# Substitutions in a minibinder against an acyltransferase domain

The target is a 2-oxoacid dehydrogenase acyltransferase catalytic domain-containing protein from Actinomycetota.

Target sequence: MSLSPMRRAVAATMTASAAIPQFTLEARADASAARQHAGDISVEDVVIAAAAQALTRHRRLNASFGDSIEEHPEINIGVAIAVDDGIVAPAVRDADQLTIAGIRKERRRLVDTARAGTLRPAELYSATFTISNLGAHRIRRFHALVIPPQAAILAVGALDRRNRLWLSLSVDHRVTDGVPAARFLTDVVDTIEGGLG

Starting binder sequence: MMSPRSMARMISENIDNPEFVENFVAFVGVHVGKGKVFDGGALVSTPEDKRIALKYYEGLKEFVEKLPPSPGKDKILKKLDEVIKELR

This is the structural model for those sequences.
């Protein structure tokens, strides 16, 4: 059988990603304070909120490599969603401007929309940074590949018994370096550990 | 929106890889009108969807046109022209 269109899309994207000189940083975050949010707020919503806030302070992680480095003025966080024979990463647009409840609402809508097959151009073409979460599948930590033309991707592992989780940041080394990326990842960790206020 | 310039850079870095070109051409597309889309493409059902998609693909075509001649360039431009025509 020939490859599905979705499988071909993933293959093209990952082939392009393999050409990017990437490095990965790992850090563990204590999510105990963040887990005290009311309602159906998930750990993924907390991580999206924390990453969005940190991207406002660390613009180079919200960029693309080219003739010059293009820092994106908007912060649109792609959420990786498994679909039949592939993955889509539609964006929570302007994630830095949403409350955590707004982020949860948009994340759930995107999941429903992806399952219904009704994703629109604004959702599919707009991500500037991506979060991939395998915590529901009990994966402790993993390294995700950057999704070109984005410069970074954050992989989220499962909570352990002490409410801690591993975060793995993969970064295009043509766009930034270890210390600036470490400052970003540390800011994300600090934001999560502070409970998002 | 992620700029077409950044996407065109990704294309230019991979344009001499025939497998990349074949997969890209096979996957790129839009679905105009009603329906459900499960191939990774975008549903284009409103005038705003059309405007966003058209702006994106016309911009991408402009940058890809500036690339050096190659069989990959020809294939990608042909596909982009098909997508743009469907959006207009």
């Amino acid at each position: 059988m020939s490859l599905s269109p979705m499988r071909r899309a993933v293959a093209a994207t990952m082939t392009a990603s393999a050409a990017i000189p990437q490095f990965t940083l790992e850090a563990r975050a204590d999510a105990s304070a963040a887990r005290q949010h009311a309602g159906d707020i998930s750990v993924e919503d907390v991580v999206i909120a924390a990453a969005a806030q940190a991207l406002t302070r660390h613009r180079r992680l919200n960029a693309s490599f080219g003739d010059s480095i293009e820092e994106h003025p908007e912060i649109n966080i792609g959420v990786a969603i498994a679909v039949d024979d592939g993955i889509v990463a539609p964006a929570v647009r302007d994630a830095d401007q949403l409350t955590i409840a707004g982020i949860r609402k948009e994340r759930r809508r995107l999941v429903d929309t992806a399952r219904a097959g009704t994703l629109r151009p604004a959702e599919l073409y707009s991500a500037t940074f991506t979060i991939s979460n395998l915590g529901a599948h009990r994966i402790r930590r993993f390294h995700a590949l950057v999704i070109p033309p984005q410069a970074a991707i954050l992989a989220v592992g499962a909570l352990d018994r002490r409410n801690r989780l591993w975060l793995s940041l993969s970064v295009d080394h043509r766009v930034t370096d270890g210390v600036p990326a470490a400052r970003f990842l540390t800011d994300v960790v600090d934001t999560i550990e502070g409970g998002l206020g | 929106m992620m700029s077409p310039r950044s996407m065109a850079r990704m294309i230019s870095e991979n344009i001499d890889n025939p497998e990349f070109v074949e997969n890209f051409v096979a996957f790129v597309g839009v679905h105009v009108g009603k329906g459900k889309v499960f191939d990774g493409g975008a549903l284009v059902s409103t005038p705003e969807d059309k405007r966003i998609a058209l702006k994106y693909y016309e911009g991408l075509k402009e940058f890809v046109e500036k690339l050096p001649p190659s069989p990959g360039k020809d294939k990608i431009l042909k596909k982009l022209d098909e997508v743009i025509k469907e959006l207009r």

All structures and effects described here are computational predictions for the binding interface, not measurements.

## 1. S6Q + Y56R

S6Q + Y56R ranks far lower than the starting design, which remains the template. The complex cannot be modelled reliably, so the new contacts are unknown. In the template, binder Ser6 hydrogen-bonds to target Glu70 and touches target Pro149, while binder Tyr56 lies against target Tyr125. A flexible, charged arginine may replace that aromatic ring poorly.

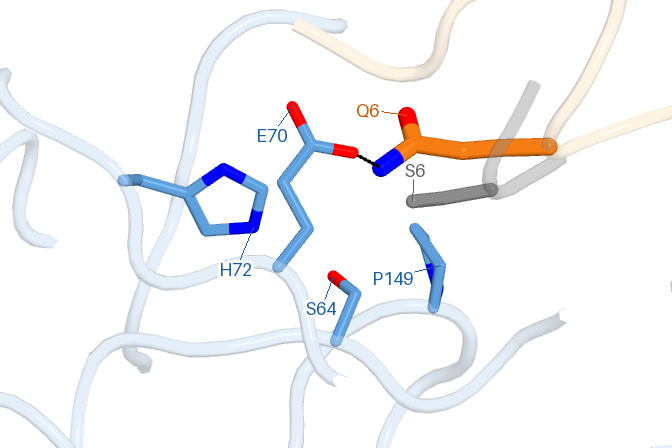
S6Q near target Ser64, Glu70, His72 and Pro149, with the old side chain gray, the new one orange and target residues blue. These views use one predicted model apiece and draw its polar contacts as dashes; a bond that most other predictions lack is treated as absent in the text.

## 2. S6Q + D39A

Predicted binding is weaker with S6Q + D39A. Binder Gln6 keeps serine's partners and adds target Ser64. Binder residue 39 leaves target Pro5 for a backbone hydrogen bond to target Tyr125, and nearby binder Val37 loses its backbone bond to target Gly117. Since Gln6 allows a defined complex here, Y56R probably explains the previous variant's larger drop.

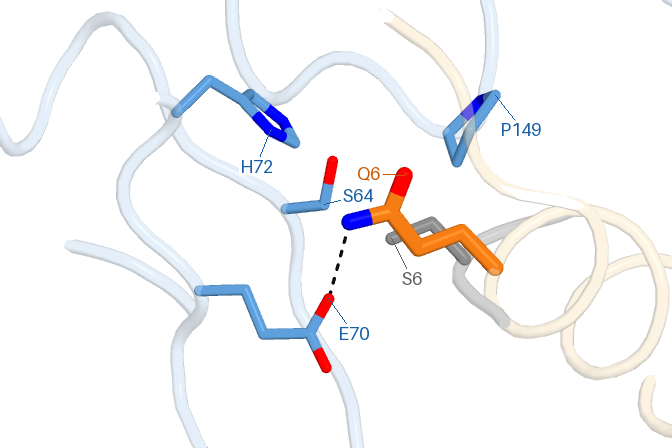
S6Q with target Ser64, Glu70, His72 and Pro149.

## 3. F20H + D39S

The predicted effect of F20H + D39S is strongly negative. Binder Phe20 and Asp39 rest against target Ala12 and Pro5, respectively, and neither polar replacement holds a lasting contact. Binder Met2 also leaves target His72 and Thr128, and binder Val37 loses its backbone bond, suggesting a wider disturbance.

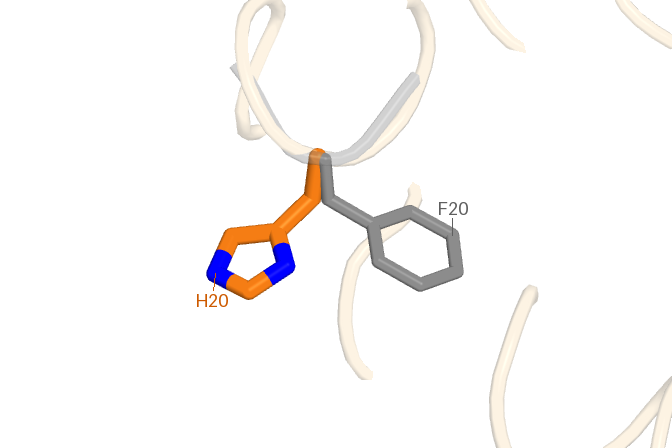
F20H, with the old binder laid onto the new pose and no target residue close enough to draw.

## 4. E13P + L43N

E13P + L43N ranks much lower. Proline removes the salt bridge from binder Glu13 to target Arg174 and may distort the first helix. Binder Asn43 retains leucine's backbone hydrogen bond to target Leu119 but not its packing against target Arg120, which also loses its hydrogen bond to binder Ser45.

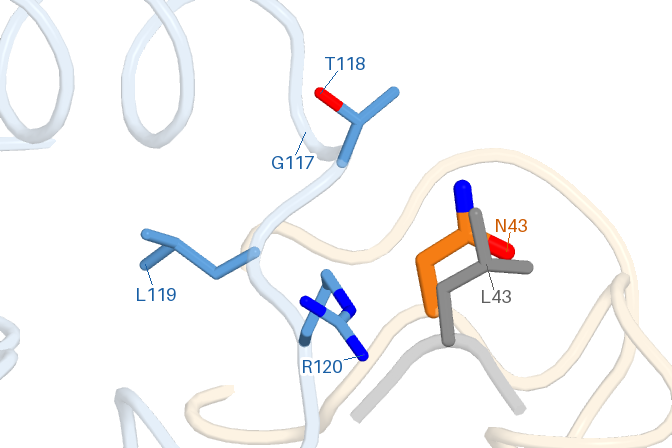
L43N beside target Gly117, Thr118, Leu119 and Arg120.

## 5. M2Q + R9Y

Predicted binding is improved by M2Q + R9Y, and this variant becomes the template. Binder Tyr9 gives up arginine's salt bridge to target Asp67 and lies across target Phe65, Gly66 and Asp67, a loop that may suit a flat ring. Binder Gln2 exchanges packing against target His72, Thr128 and Pro149 for packing and a backbone hydrogen bond with target Tyr125. This comparison alone cannot apportion the gain.

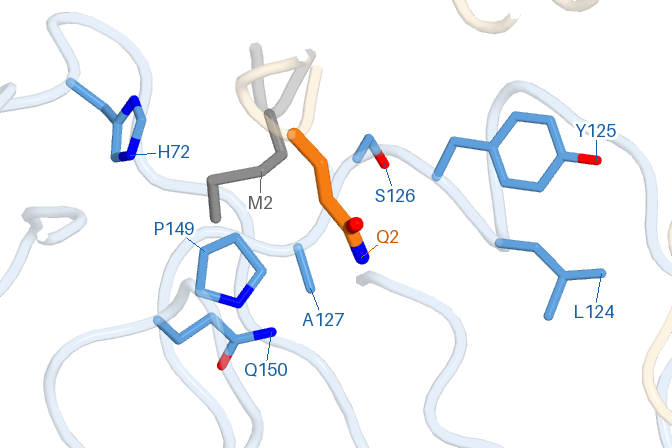
M2Q amid target residues including His72, Tyr125, Ala127 and Pro149.

## 6. Y9R + L43E

With Y9R + L43E, predicted binding is much weaker. Binder Arg9 recovers its salt bridge but abandons target Phe65. Binder Glu43 forms no salt bridge with target Arg120, despite their opposite charges, and loses leucine's packing there. Binder Val37 and Phe38 also lose their respective links to target Gly117 and Ala116.

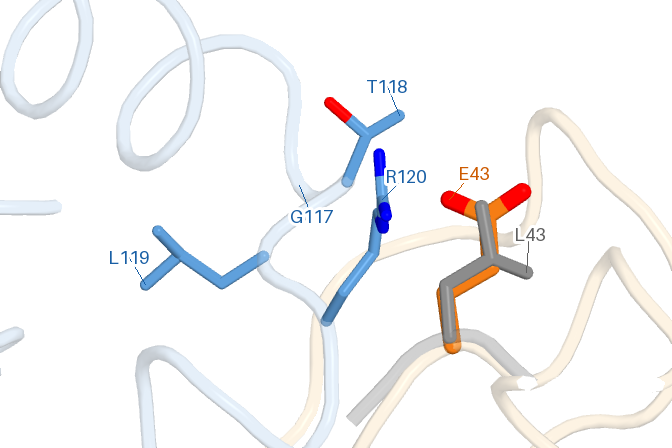
L43E beside target Gly117, Thr118, Leu119 and Arg120.

## 7. Y9R + F38K

Y9R + F38K has a negative predicted effect. Binder Arg9 again trades ring packing for the salt bridge. Binder Phe38 covers target Ala116 and Gly117, whereas lysine only grazes target Met6. Both sites appear to prefer an aromatic surface to a long cation, although the effects are not separated.

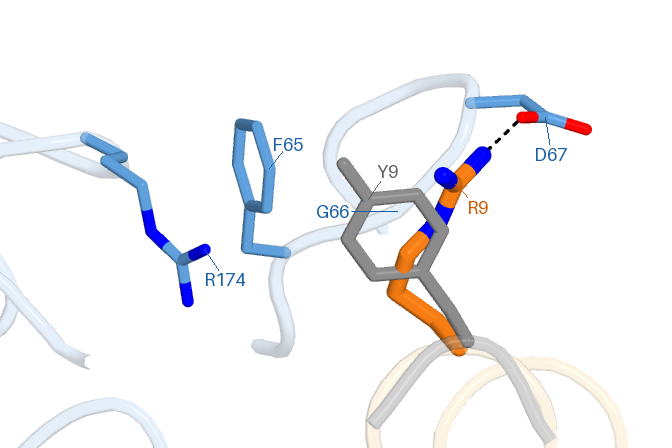
Y9R with target Phe65, Gly66, Asp67 and Arg174.

## 8. N23F + D49E

N23F + D49E ranks far lower and yields no dependable binding geometry. In the template, binder Asn23 hydrogen-bonds to target Arg8, which a phenylalanine side chain cannot do. Binder Asp49 sits against target Arg120 and Pro121 and pairs with the arginine's charge; the longer glutamate may not fit there.

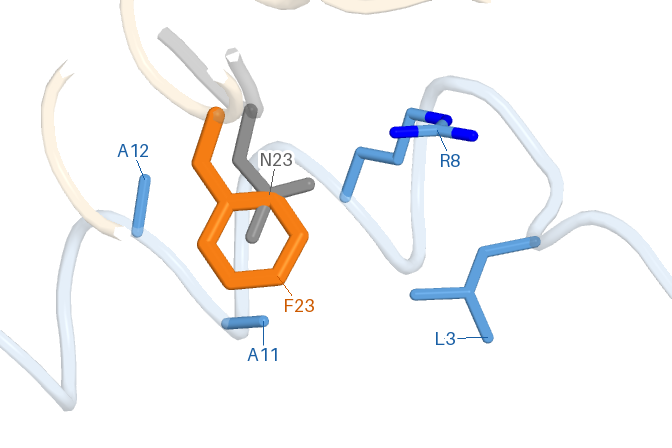
N23F near target Leu3, Arg8, Ala11 and Ala12.

## 9. K36R + L43E

K36R + L43E reduces predicted binding. Binder Arg36 settles against target Gly117, which lysine only brushes, but binder Glu43 again lacks contact with target Arg120. Its backbone bond survives, suggesting that leucine's nonpolar side chain contributes something of its own.

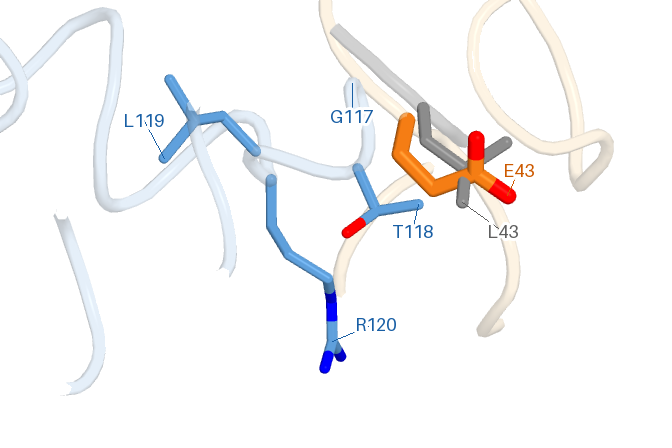
L43E with target Gly117, Thr118, Leu119 and Arg120.

## 10. L43E + D49E

The predicted effect of L43E + D49E is strongly negative, and the binder cannot be placed with confidence. Both original residues contact target Arg120. Other variants containing L43E retain a defined complex, so suspicion falls on D49E, perhaps aggravated by bringing like charges together.

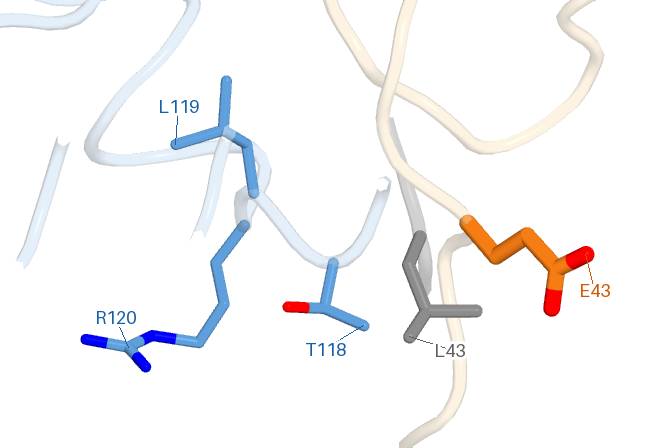
L43E near target Thr118, Leu119 and Arg120.

## 11. Y9W + N23S

Y9W + N23S ranks lower. Binder Trp9 covers the same target residues as tyrosine, so its larger ring finds no new partner. Binder Ser23 still touches target Ala12 but loses asparagine's hydrogen bond and packing with target Arg8, a plausible source of the decline.

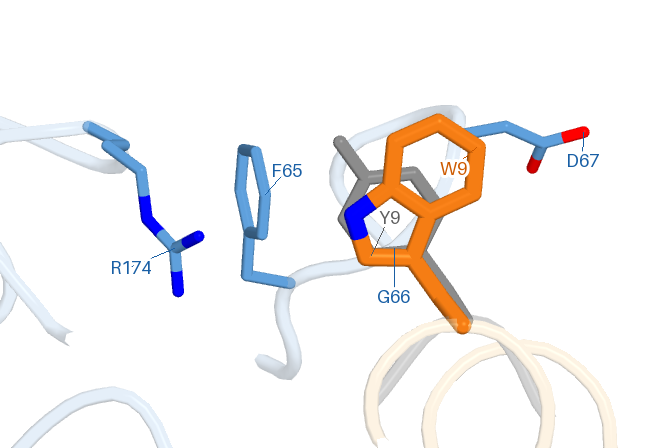
Y9W with target Phe65, Gly66, Asp67 and Arg174.

## 12. K36T + G40F

Predicted binding is greatly reduced by K36T + G40F. Binder Thr36 makes no persistent contact, and binder Phe40 merely skims target Leu124. Between them, binder Val37 and Phe38 lose their hold on the target's Ala116–Gly117 segment. Glycine may permit a loop shape that a bulky residue cannot adopt.

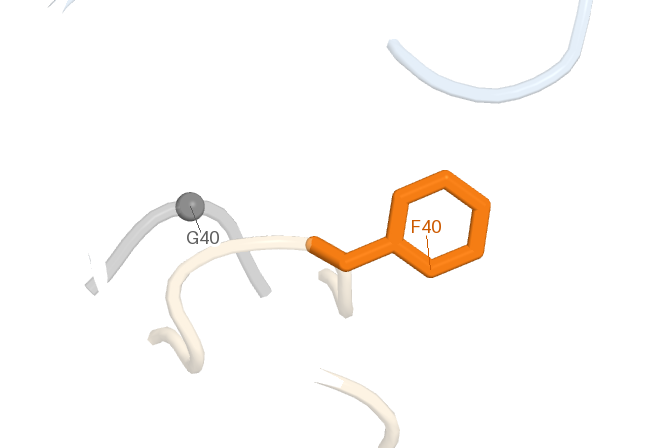
G40F, with the old binder laid onto the new pose and no target residue near enough to show.

## 13. E13S + D39L

E13S + D39L gives weaker predicted binding. Binder Ser13 cannot maintain the salt bridge to target Arg174. Binder Leu39 gains a backbone hydrogen bond to target Tyr125, but binder Val37 and Phe38 disengage. Every variant replacing binder Asp39 loses the Val37 backbone bond, hinting that aspartate helps organize this loop.

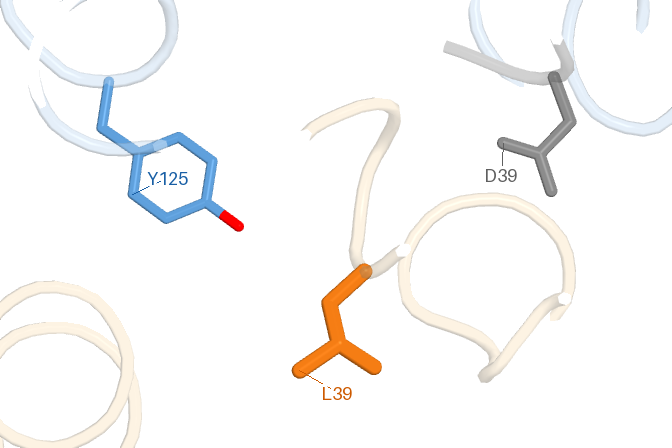
D39L near target Tyr125, with the old binder laid onto the new pose.

## 14. M7L + N23M

The predicted effect of M7L + N23M is negative. Binder residue 7 has only marginal contact before and after. Binder Met23 reaches target Ala11 and keeps target Ala12, but loses target Arg8. As with serine at this position, the missing hydrogen bond may matter.

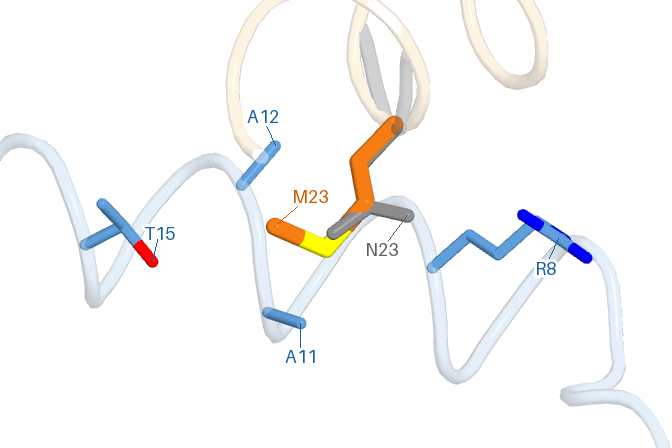
N23M among target Arg8, Ala11, Ala12 and Thr15.

## 15. Q2M + M10F

Q2M + M10F ranks higher and becomes the template, with binder Tyr9 retained. Restored binder Met2 regains target His72, Thr128 and Pro149 while keeping the backbone bond to target Tyr125. Binder Phe10 meets target Ala16 and Pro148, as methionine does, but its rigid ring may fill the space better. Binder Arg5 and Ser6 also engage target Glu70, although binder Asn14 leaves target Ala16. Neither substitution is tested alone.

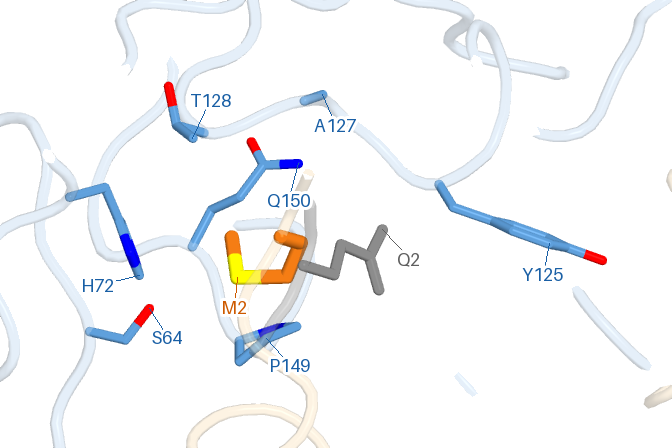
Q2M amid target residues including His72, Tyr125, Thr128 and Pro149.

## 16. E13Y + A26Q

Predicted binding is far weaker with E13Y + A26Q. Binder Tyr13 lies against target Phe65 and Arg174, and binder Gln26 adds a hydrogen bond to target Arg8. The lost salt bridge to target Arg174 may outweigh these additions, though the contacts do not fully explain so large a drop.

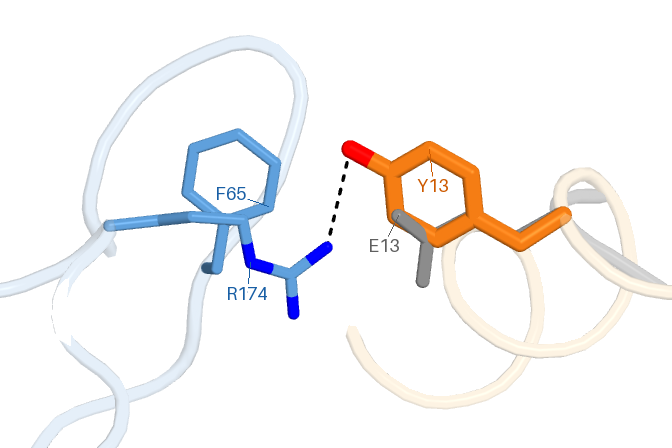
E13Y beside target Phe65 and Arg174.

## 17. M2H + F38E

M2H + F38E ranks lower. Binder His2 keeps target His72 and Thr128 and adds target Ser126, but loses target Pro149 and the backbone bond to target Tyr125. Binder Glu38 finds no stable partner. Like lysine, it seems ill suited to the small, uncharged patch that phenylalanine covers.

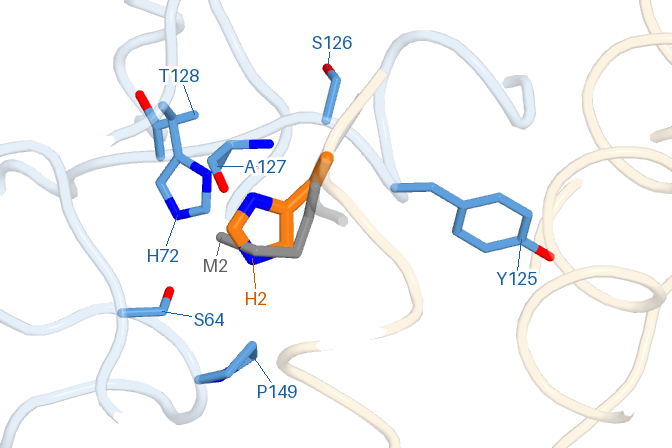
M2H amid target residues including His72, Ser126, Thr128 and Pro149.

## 18. S6E + D49E

S6E + D49E sharply reduces predicted binding, leaving no reliable model of the complex. Binder Glu6 would put a negative charge beside target Glu70, where serine forms a hydrogen bond. D49E has now accompanied an unresolved complex with three different partner substitutions, making it the likely common cause.

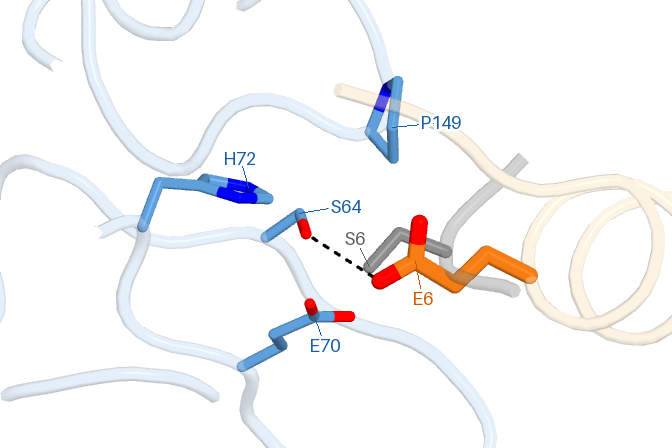
S6E near target Ser64, Glu70, His72 and Pro149.

## What this target wants from a binder

The best design is variant 15, which ranks far higher than the start. Because binder position 2 returns to methionine, its net change is R9Y + M10F.

Final binder sequence: MMSPRSMAYFISENIDNPEFVENFVAFVGVHVGKGKVFDGGALVSTPEDKRIALKYYEGLKEFVEKLPPSPGKDKILKKLDEVIKELR

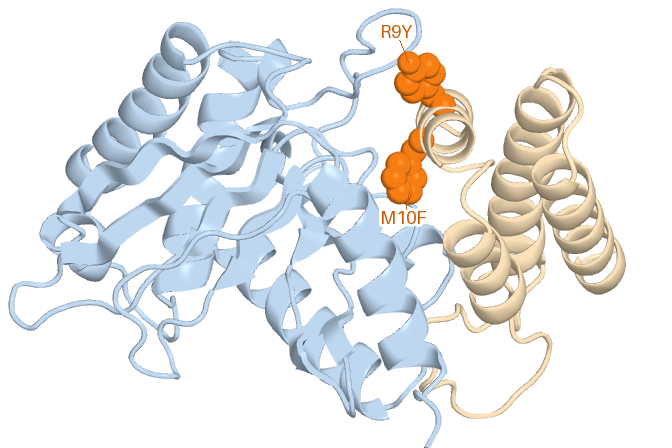
The whole final complex, with the target pale blue, the binder pale orange and the side chains changed by R9Y + M10F as orange spheres.

Along the binder's first helix, the predictions favor aromatic packing supported by polar pairing. Binder Tyr9 covers the target's Phe65–Asp67 loop, and binder Phe10 meets target Ala16 and Pro148. They are flanked by a small hydrogen-bond donor at position 6, facing target Glu70, and an acid at position 13, facing target Arg174. Just before the helix, flexible, nonpolar Met2 fits against target His72, Thr128 and Pro149.

Elsewhere in the binder, the predictions favor keeping hydrophobic Phe20, Phe38 and Leu43, asparagine at position 23, and aromatic Tyr56 against target Tyr125. The short acid Asp49 suits target Arg120. Binder Asp39 and Gly40 appear to support the loop whose backbone pairs with target Gly117 and Leu119.

Because the substitutions come in pairs, these individual preferences are inferences. The most consistent warnings from the predictions are against lengthening binder Asp49, removing the charge of binder Glu13, putting polar or charged side chains at binder positions 38 and 43, and disturbing the loop between them.